# Side-chain choices for a minibinder against a glyoxalase-family protein

The surface covered by this binder was a stretch of β-strands and an adjoining loop, where isoleucine, valine and methionine side chains lay among charged and polar ones. It belonged to a Glyoxalase/Bleomycin resistance protein/Dioxygenase superfamily protein from Bacteroidota, and the sequence here may be just one domain. All structures and binding effects below were computed, and none was measured.

Target sequence: MTINHLNLVVPDVSKAATFFETYFNFHCDIVKGDNQIAVLTNKEKFSLVIMGSKTGDINYPAAFHTGFILDSPEAVDALHKKLADGNISVPEVPKKIRNSYGFYFYFDNLFIEVGHYLN

Starting design, a 70-residue minibinder: SMTEQEEQFDFVRFFMEFAVRKYRKEGYSVEEARRRATAFVKRLFLGFFGRDKAANFDKFAKEVLAELDQ

Here is the predicted structure of the unmutated complex.
Amino acid sequence: MTINHLNLVVPDVSKAATFFETYFNFHCDIVKGDNQIAVLTNKEKFSLVIMGSKTGDINYPAAFHTGFILDSPEAVDALHKKLADGNISVPEVPKKIRNSYGFYFYFDNLFIEVGHYLN
Amino acid sequence: SMTEQEEQFDFVRFFMEFAVRKYRKEGYSVEEARRRATAFVKRLFLGFFGRDKAANFDKFAKEVLAELDQ
Repeated sequence: MTINHLNLVVPDVSKAATFFETYFNFHCDIVKGDNQIAVLTNKEKFSLVIMGSKTGDINYPAAFHTGFILDSPEAVDALHKKLADGNISVPEVPKKIRNSYGFYFYFDNLFIEVGHYLN
Repeated sequence: SMTEQEEQFDFVRFFMEFAVRKYRKEGYSVEEARRRATAFVKRLFLGFFGRDKAANFDKFAKEVLAELDQ
């Protein structure tokens, strides 16, 4: 058994859906309403749901984050460059932390980790 | 203007039609596709409208599936 879906609440659904399509290899399968819900899927059949908040509550605890583990340090560097070139704020360069190589950044309210596990 | 019940039903219809079609394309039988779609749409519905609306979902999903049989 593994985690195979995630529902994220964001301030701008369309913006977040485009972001995950552009940088993290998701495909947006369907969008309902004007910026209400987007349903995305990747090649591994992971279901990513992006929705707005009916109450305006979009705050996550500070330690909450999602992580993308890539196949190599070179893939981490390439994604960091792609994000920076696309004007996404990535203030930290990739670096070795314990047994991983990677970086963290915020996209709107989402705290995101990109890394590669070292052997 | 749309009532809360009408908004909820429209939500269930919209996503059920999508999800049933998706699971059928993935090779599931009609029965299995409907079961998987119902579970998926229930998750979306409760996330969007609140967990206290579960009885509303069950009612609307039954109605939508009956429409798909036509």

In the starting model, binder helix 1 laid F11, F14, F15 and F18 over target residues D29 to K32 and I37, while its E7 and D10 formed salt bridges with target K54 and K32, respectively. Helix 2 set F40, L44, F48 and F49 against a patch made of target Q36, V39, V49, M51 and K54. Each trial edited the best design so far, called the parent, and was compared with it.

## Aromatic contacts on the two helices

Trial 1 made the edit F14Q in helix 1, and the binder carrying it was predicted to bind worse than the parent. F14 had rested against target I30, V31 and K32, whereas the variant could not be placed reliably on the target. Loss of the ring's broad nonpolar face was a plausible cause, though there were no new contacts to inspect. F14 stayed.

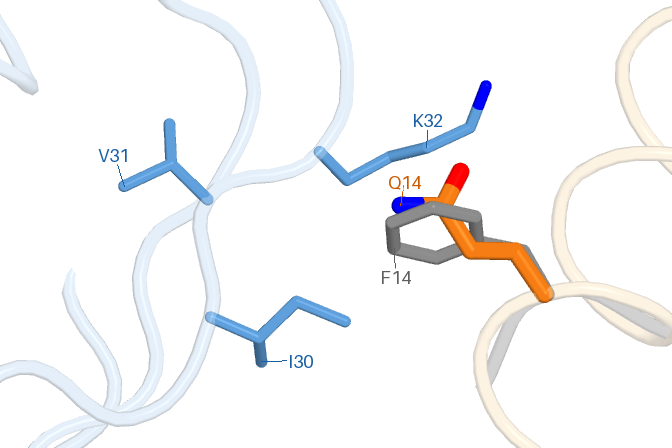
F14Q beside target I30, V31 and K32, with the old side chain in gray, the new one in orange and target residues in blue. The close-ups each come from a single predicted structure, whose polar contacts are dashed; only those that persist from model to model count as bonds in the text.

With F48W in helix 2, trial 2, predicted binding came out stronger than for the parent. Phenylalanine had touched target Q36, M51 and K54, and tryptophan kept these while also reaching I37 and G52. The wider coverage apparently outweighed the loss of the salt bridge from binder E7 to target K54. F48W was carried forward.

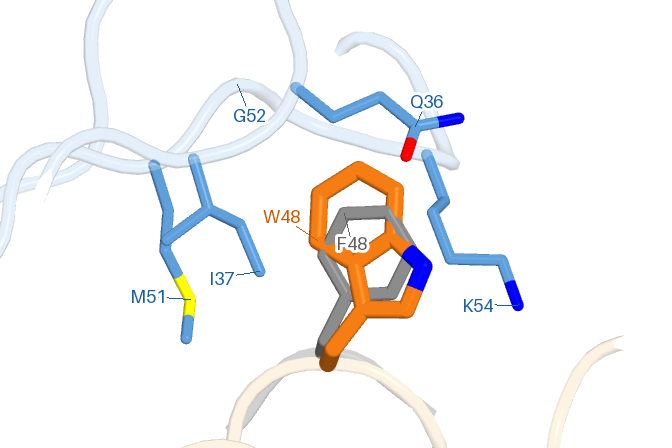
F48W with target Q36, I37, M51, G52 and K54.

## Helix 1 along target D29 to K32

In trial 3, modelled binding with D10E held at about the parent's level. Aspartate had paired with target K32, while glutamate, with the same charge and one more methylene, found no lasting partner. That suggested the salt bridge contributed little, as is common when water competes for the charges. The parent kept D10.

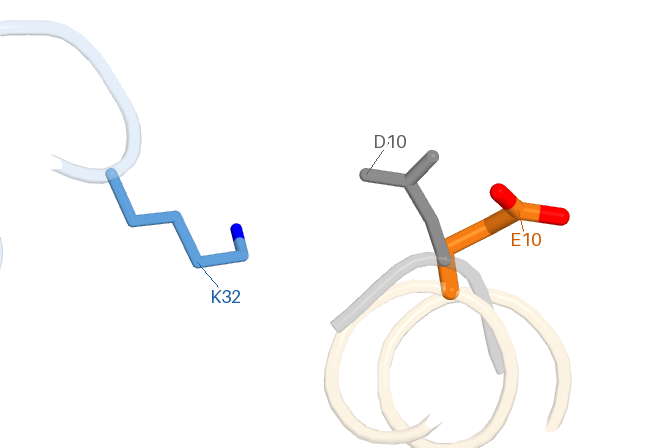
D10E next to target K32.

Trial 4 set F11L and F18Y against the parent, and the prediction was better binding. At binder position 11, leucine stayed on target K32 but gave up I37. Tyrosine at 18 preserved the ring's packing against target D29 and I30, reached V39 and formed a hydrogen bond to D29, whose carboxylate is a natural partner for a hydroxyl.

Elsewhere, binder F15 gained contact with target V39, F40 with V49, and L44 with I37. The hydrogen bond was an attractive explanation, but neither edit was tested alone. Both went into the parent.

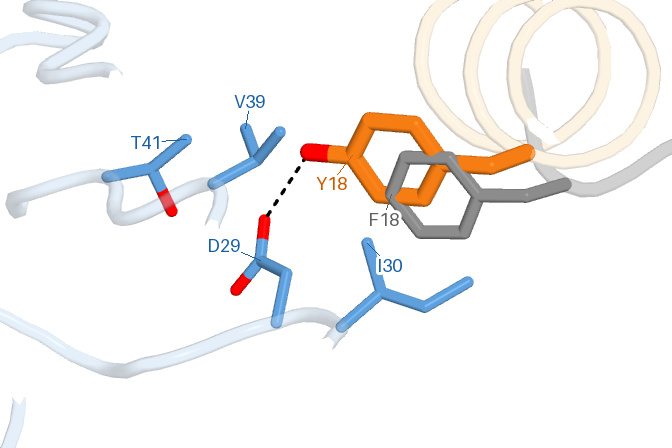
F18Y with target D29, I30, V39 and T41.

## The hydrophobic patch around target I37, V39 and V49

Trial 5 combined F40M and L44N in helix 2, and their computed effect on binding was a large reduction. In the parent, F40 covered target H5, V39 and V49, and L44 covered I37, V49 and M51. The variant had no dependable bound arrangement. Putting a polar amide on nonpolar side chains probably cost something, as may exchanging a rigid ring for a flexible chain, but the two effects could not be separated. Neither edit was kept.

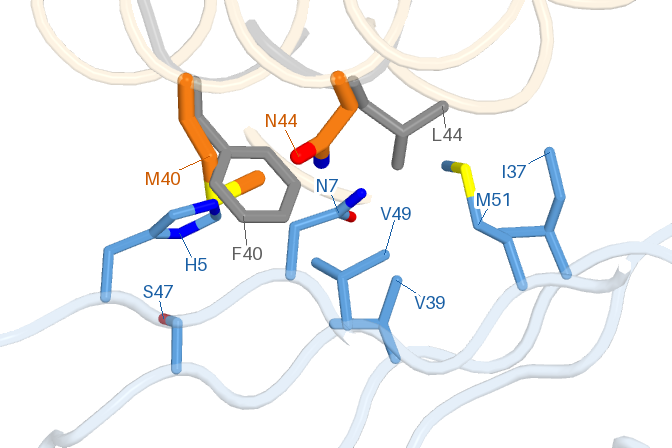
L44N and F40M laid onto the parent's pose, with target H5, N7, I37, V39, S47, V49 and M51.

Carrying F15I in helix 1, the binder of trial 6 was expected to bind worse than the parent. F15 had spanned target I30, K32, I37 and V39, but isoleucine only grazed I30. Other contacts went too: binder L11 left target K32, F14 left V31, and W48 left I37. Hydrophobicity alone seemed insufficient here without the reach of a ring, and F15 remained.

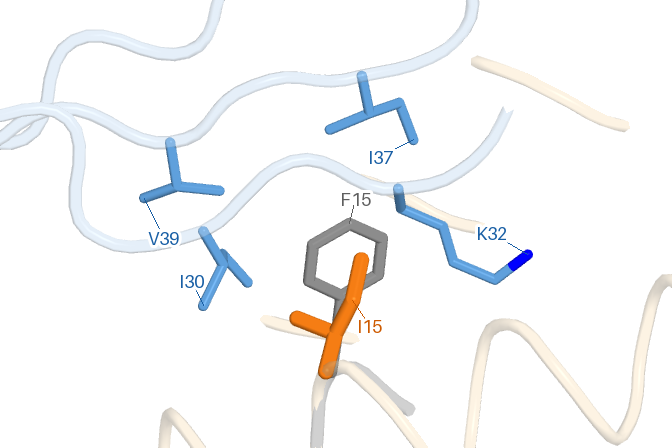
F15I among target I30, K32, I37 and V39.

Trial 7 brought L44I, G47A and W48Y into helix 2, and with them predicted binding came out stronger than for the parent. I44 kept target I37 and V49 but let go of M51, while the new methyl group of A47 settled against M51, which glycine had hardly reached. Y48 retained tryptophan's contacts with target Q36, I37, M51 and K54 and added a hydrogen bond to Q36.

Binder E7 also gained a hydrogen bond to target Q36 and recovered its salt bridge with K54. Binder F49 returned to K54, although F15 lost target I30. This trial could not assign the gain to any one edit, and all three were carried forward.

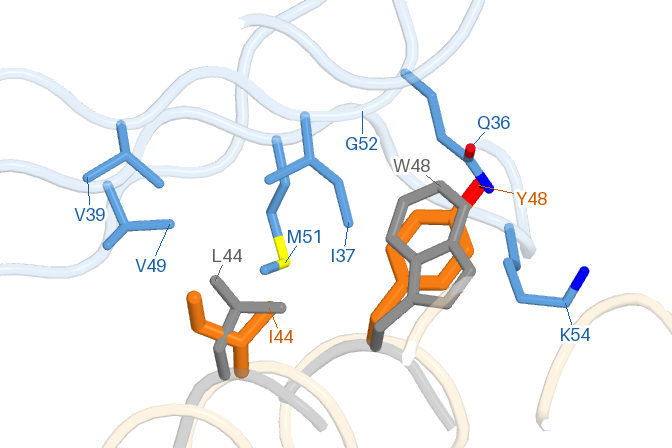
W48Y and L44I with target Q36, I37, V39, V49, M51, G52 and K54.

## The surface over target I30, V31 and K32

In trial 8, computed binding with F14H worsened. Histidine lay against target I30, V31 and K32, as phenylalanine had, and added a hydrogen bond to the V31 backbone. Binder F15 regained target I30, but Y48 lost its hydrogen bond to Q36. One reading was that the new bond did not repay the cost of stripping water from a more polar ring. The edit was dropped.

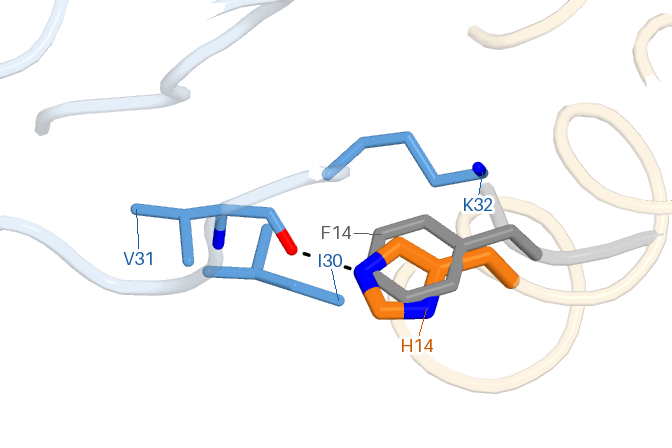
F14H against target I30, V31 and K32.

Trial 9 compared D10M, L11S and F14N with the parent, and the prediction was far worse binding. M10 had no stable contact to replace the salt bridge with target K32. S11 left K32 and merely brushed I37, and N14 kept K32 but lost I30 and V31. Binder F15 picked up target I30, while R43 came away from H5. Thinner nonpolar packing along helix 1 was a likely cause, with each edit's share unknown. The parent stood.

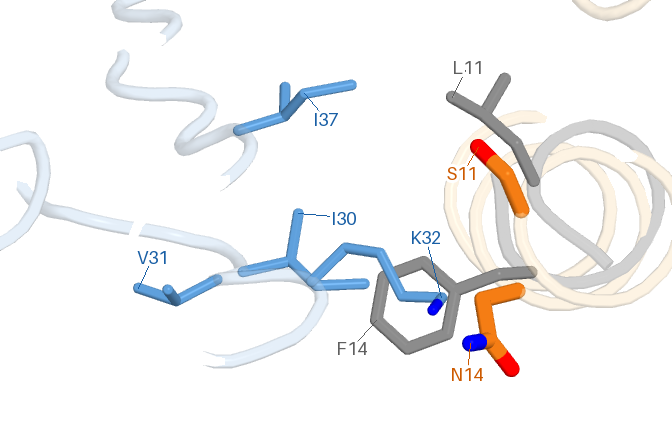
F14N and L11S with target I30, V31, K32 and I37.

## The site between target Q36, M51 and K54

The predicted effect of Y48S in trial 10, judged against the parent, was a large reduction in binding. Tyrosine had covered target Q36, I37, M51 and K54, whereas serine made only glancing contact with the latter three. Target Q36 also lost its hydrogen bonds from both binder Y48 and E7. A hydroxyl without the ring seemed much too small for this site, so Y48 stayed.

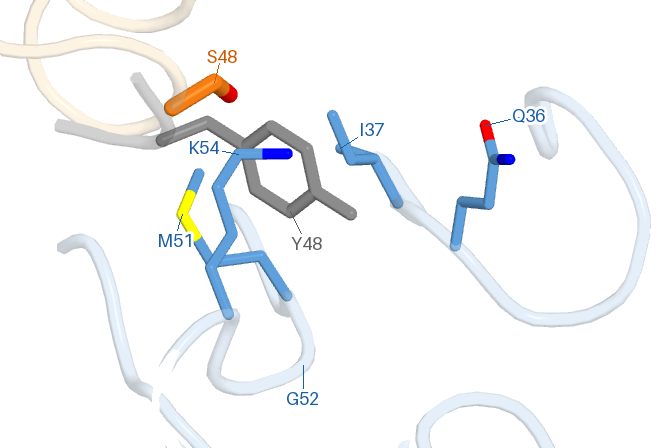
Y48S with target Q36, I37, M51, G52 and K54.

Carrying Y48W, the binder of trial 11 was modelled to bind much like the parent. Tryptophan covered the same target residues plus G52, but lacked the hydrogen bond to Q36. Binder E7 lost its links to target Q36 and K54, and F49 left K54. Extra ring surface may have balanced those losses, and the parent kept Y48. Because this reversal made little difference, the gain in trial 7 probably came from L44I, G47A or both.

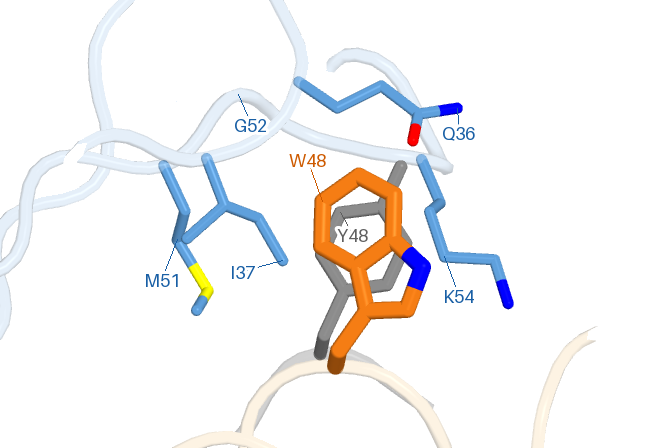
Y48W with target Q36, I37, M51, G52 and K54.

## Helix 1 beside target I30

With Y18V in trial 12, predicted binding came out weaker than for the parent. Valine touched only target I30, giving up the hydrogen bond to D29 and the packing against D29 and V39. Binder F15 regained I30, but the short, branched side chain apparently could not stand in for tyrosine's ring and hydroxyl. Y18 was retained.

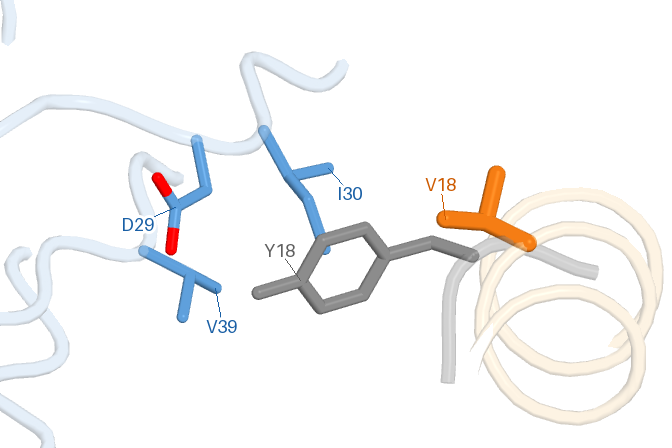
Y18V beside target D29, I30 and V39.

Trial 13 repeated F14Q on the current parent, and modelled binding worsened. This time the contacts could be read: glutamine touched target I30 and hydrogen-bonded to the V31 backbone, but lost the packing against V31 and K32. Binder F15 again picked up I30. As with histidine, a backbone hydrogen bond seemed a poor trade for a nonpolar ring, and F14 stayed.

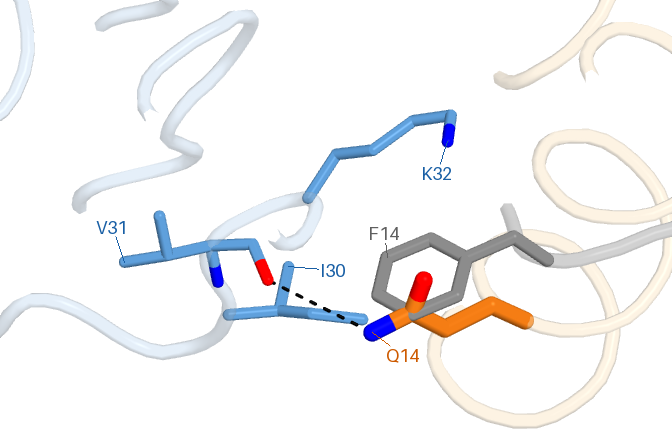
F14Q with target I30, V31 and K32.

## Helix 2 near target H5 and N7

Trial 14 put A47H up against the parent, and the computed result was worse binding. Alanine had touched target M51, and histidine kept that contact while adding N7. The contacts alone did not explain the decline, although crowding or partial burial of a polar ring might have. The parent kept A47.

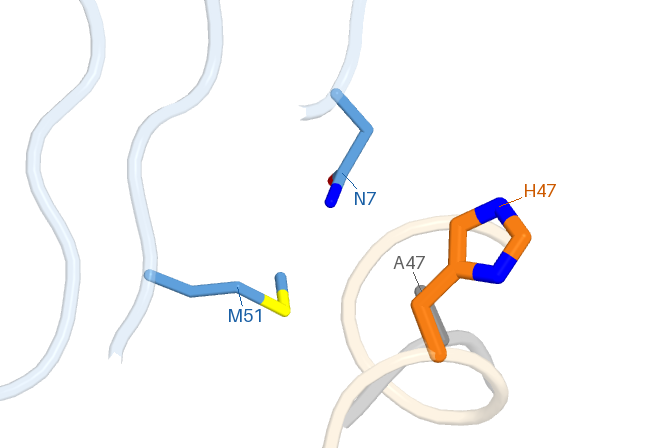
A47H next to target N7 and M51.

In trial 15, the predicted effect of R43S on binding was an improvement. Arginine had leaned on target H5, while serine only skimmed H5 and N7. Elsewhere, binder E26 gained contact with target K45, and F40 with S47. Removing a long, charged side chain may have let the neighbouring surfaces fit more closely. R43S was carried forward.

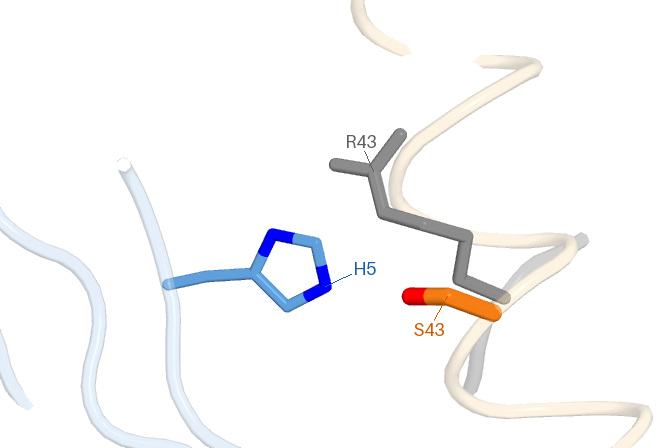
R43S beside target H5.

## Helix 1 across target K32 and I37

Carrying F15Y, the binder of trial 16 was predicted to bind worse than the parent. Tyrosine kept phenylalanine's contacts with target K32, I37 and V39, added I30, and hydrogen-bonded to the backbones of K32 and I37. Binder D10 lost its salt bridge with K32, but a similar loss had been tolerated in trial 3, so the contacts offered no clear explanation. Burying the hydroxyl may have cost more than its bonds returned. F15 was kept.

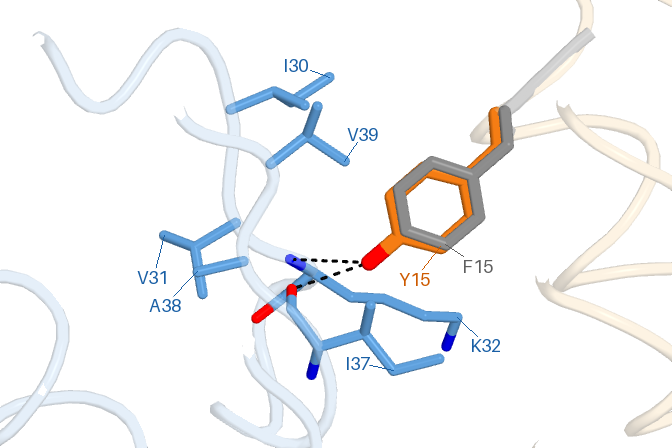
F15Y with target I30, V31, K32, I37, A38 and V39.

## The whole interface

The best design overall came from trial 15 and was predicted to bind far better than the start. It differed from the start by F11L, F18Y, R43S, L44I, G47A and F48Y.

Final sequence: SMTEQEEQFDLVRFFMEYAVRKYRKEGYSVEEARRRATAFVKSIFLAYFGRDKAANFDKFAKEVLAELDQ

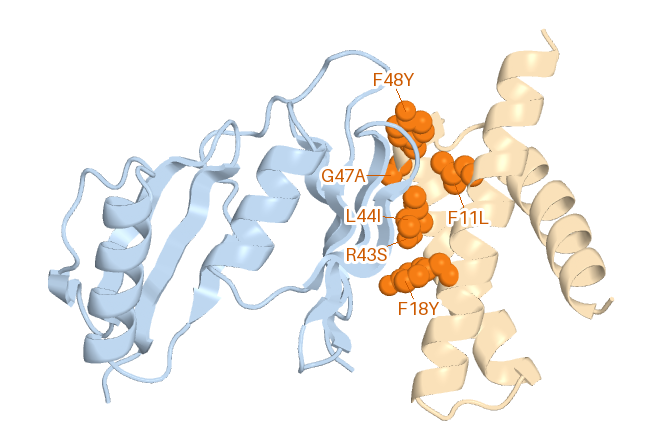
The whole final complex, with the target in pale blue, the binder in pale orange and side chains that differ from the start as orange spheres.

On binder helix 1, the predictions favored phenylalanine at 14 over target I30 to K32, phenylalanine at 15 across K32, I37 and V39, and tyrosine at 18 within hydrogen-bonding reach of D29. Leucine served at binder position 11, though it arrived together with Y18. The salt bridges from binder E7 and D10 looked secondary, since each could be lost without a net predicted penalty.

On helix 2, they favored a large aromatic at 48, either tyrosine or tryptophan, against target Q36, I37, M51 and K54. Nonpolar F40 and I44 covered target I37, V39 and V49 between them. Small side chains were preferred nearby, with serine ahead of arginine at binder position 43 and alanine ahead of histidine at 47.

The predictions argued against shrinking the aromatics at binder positions 15, 18 and 48, pairing methionine at 40 with asparagine at 44, and adding polarity at 14 or 15, even where it brought new hydrogen bonds to the target's backbone.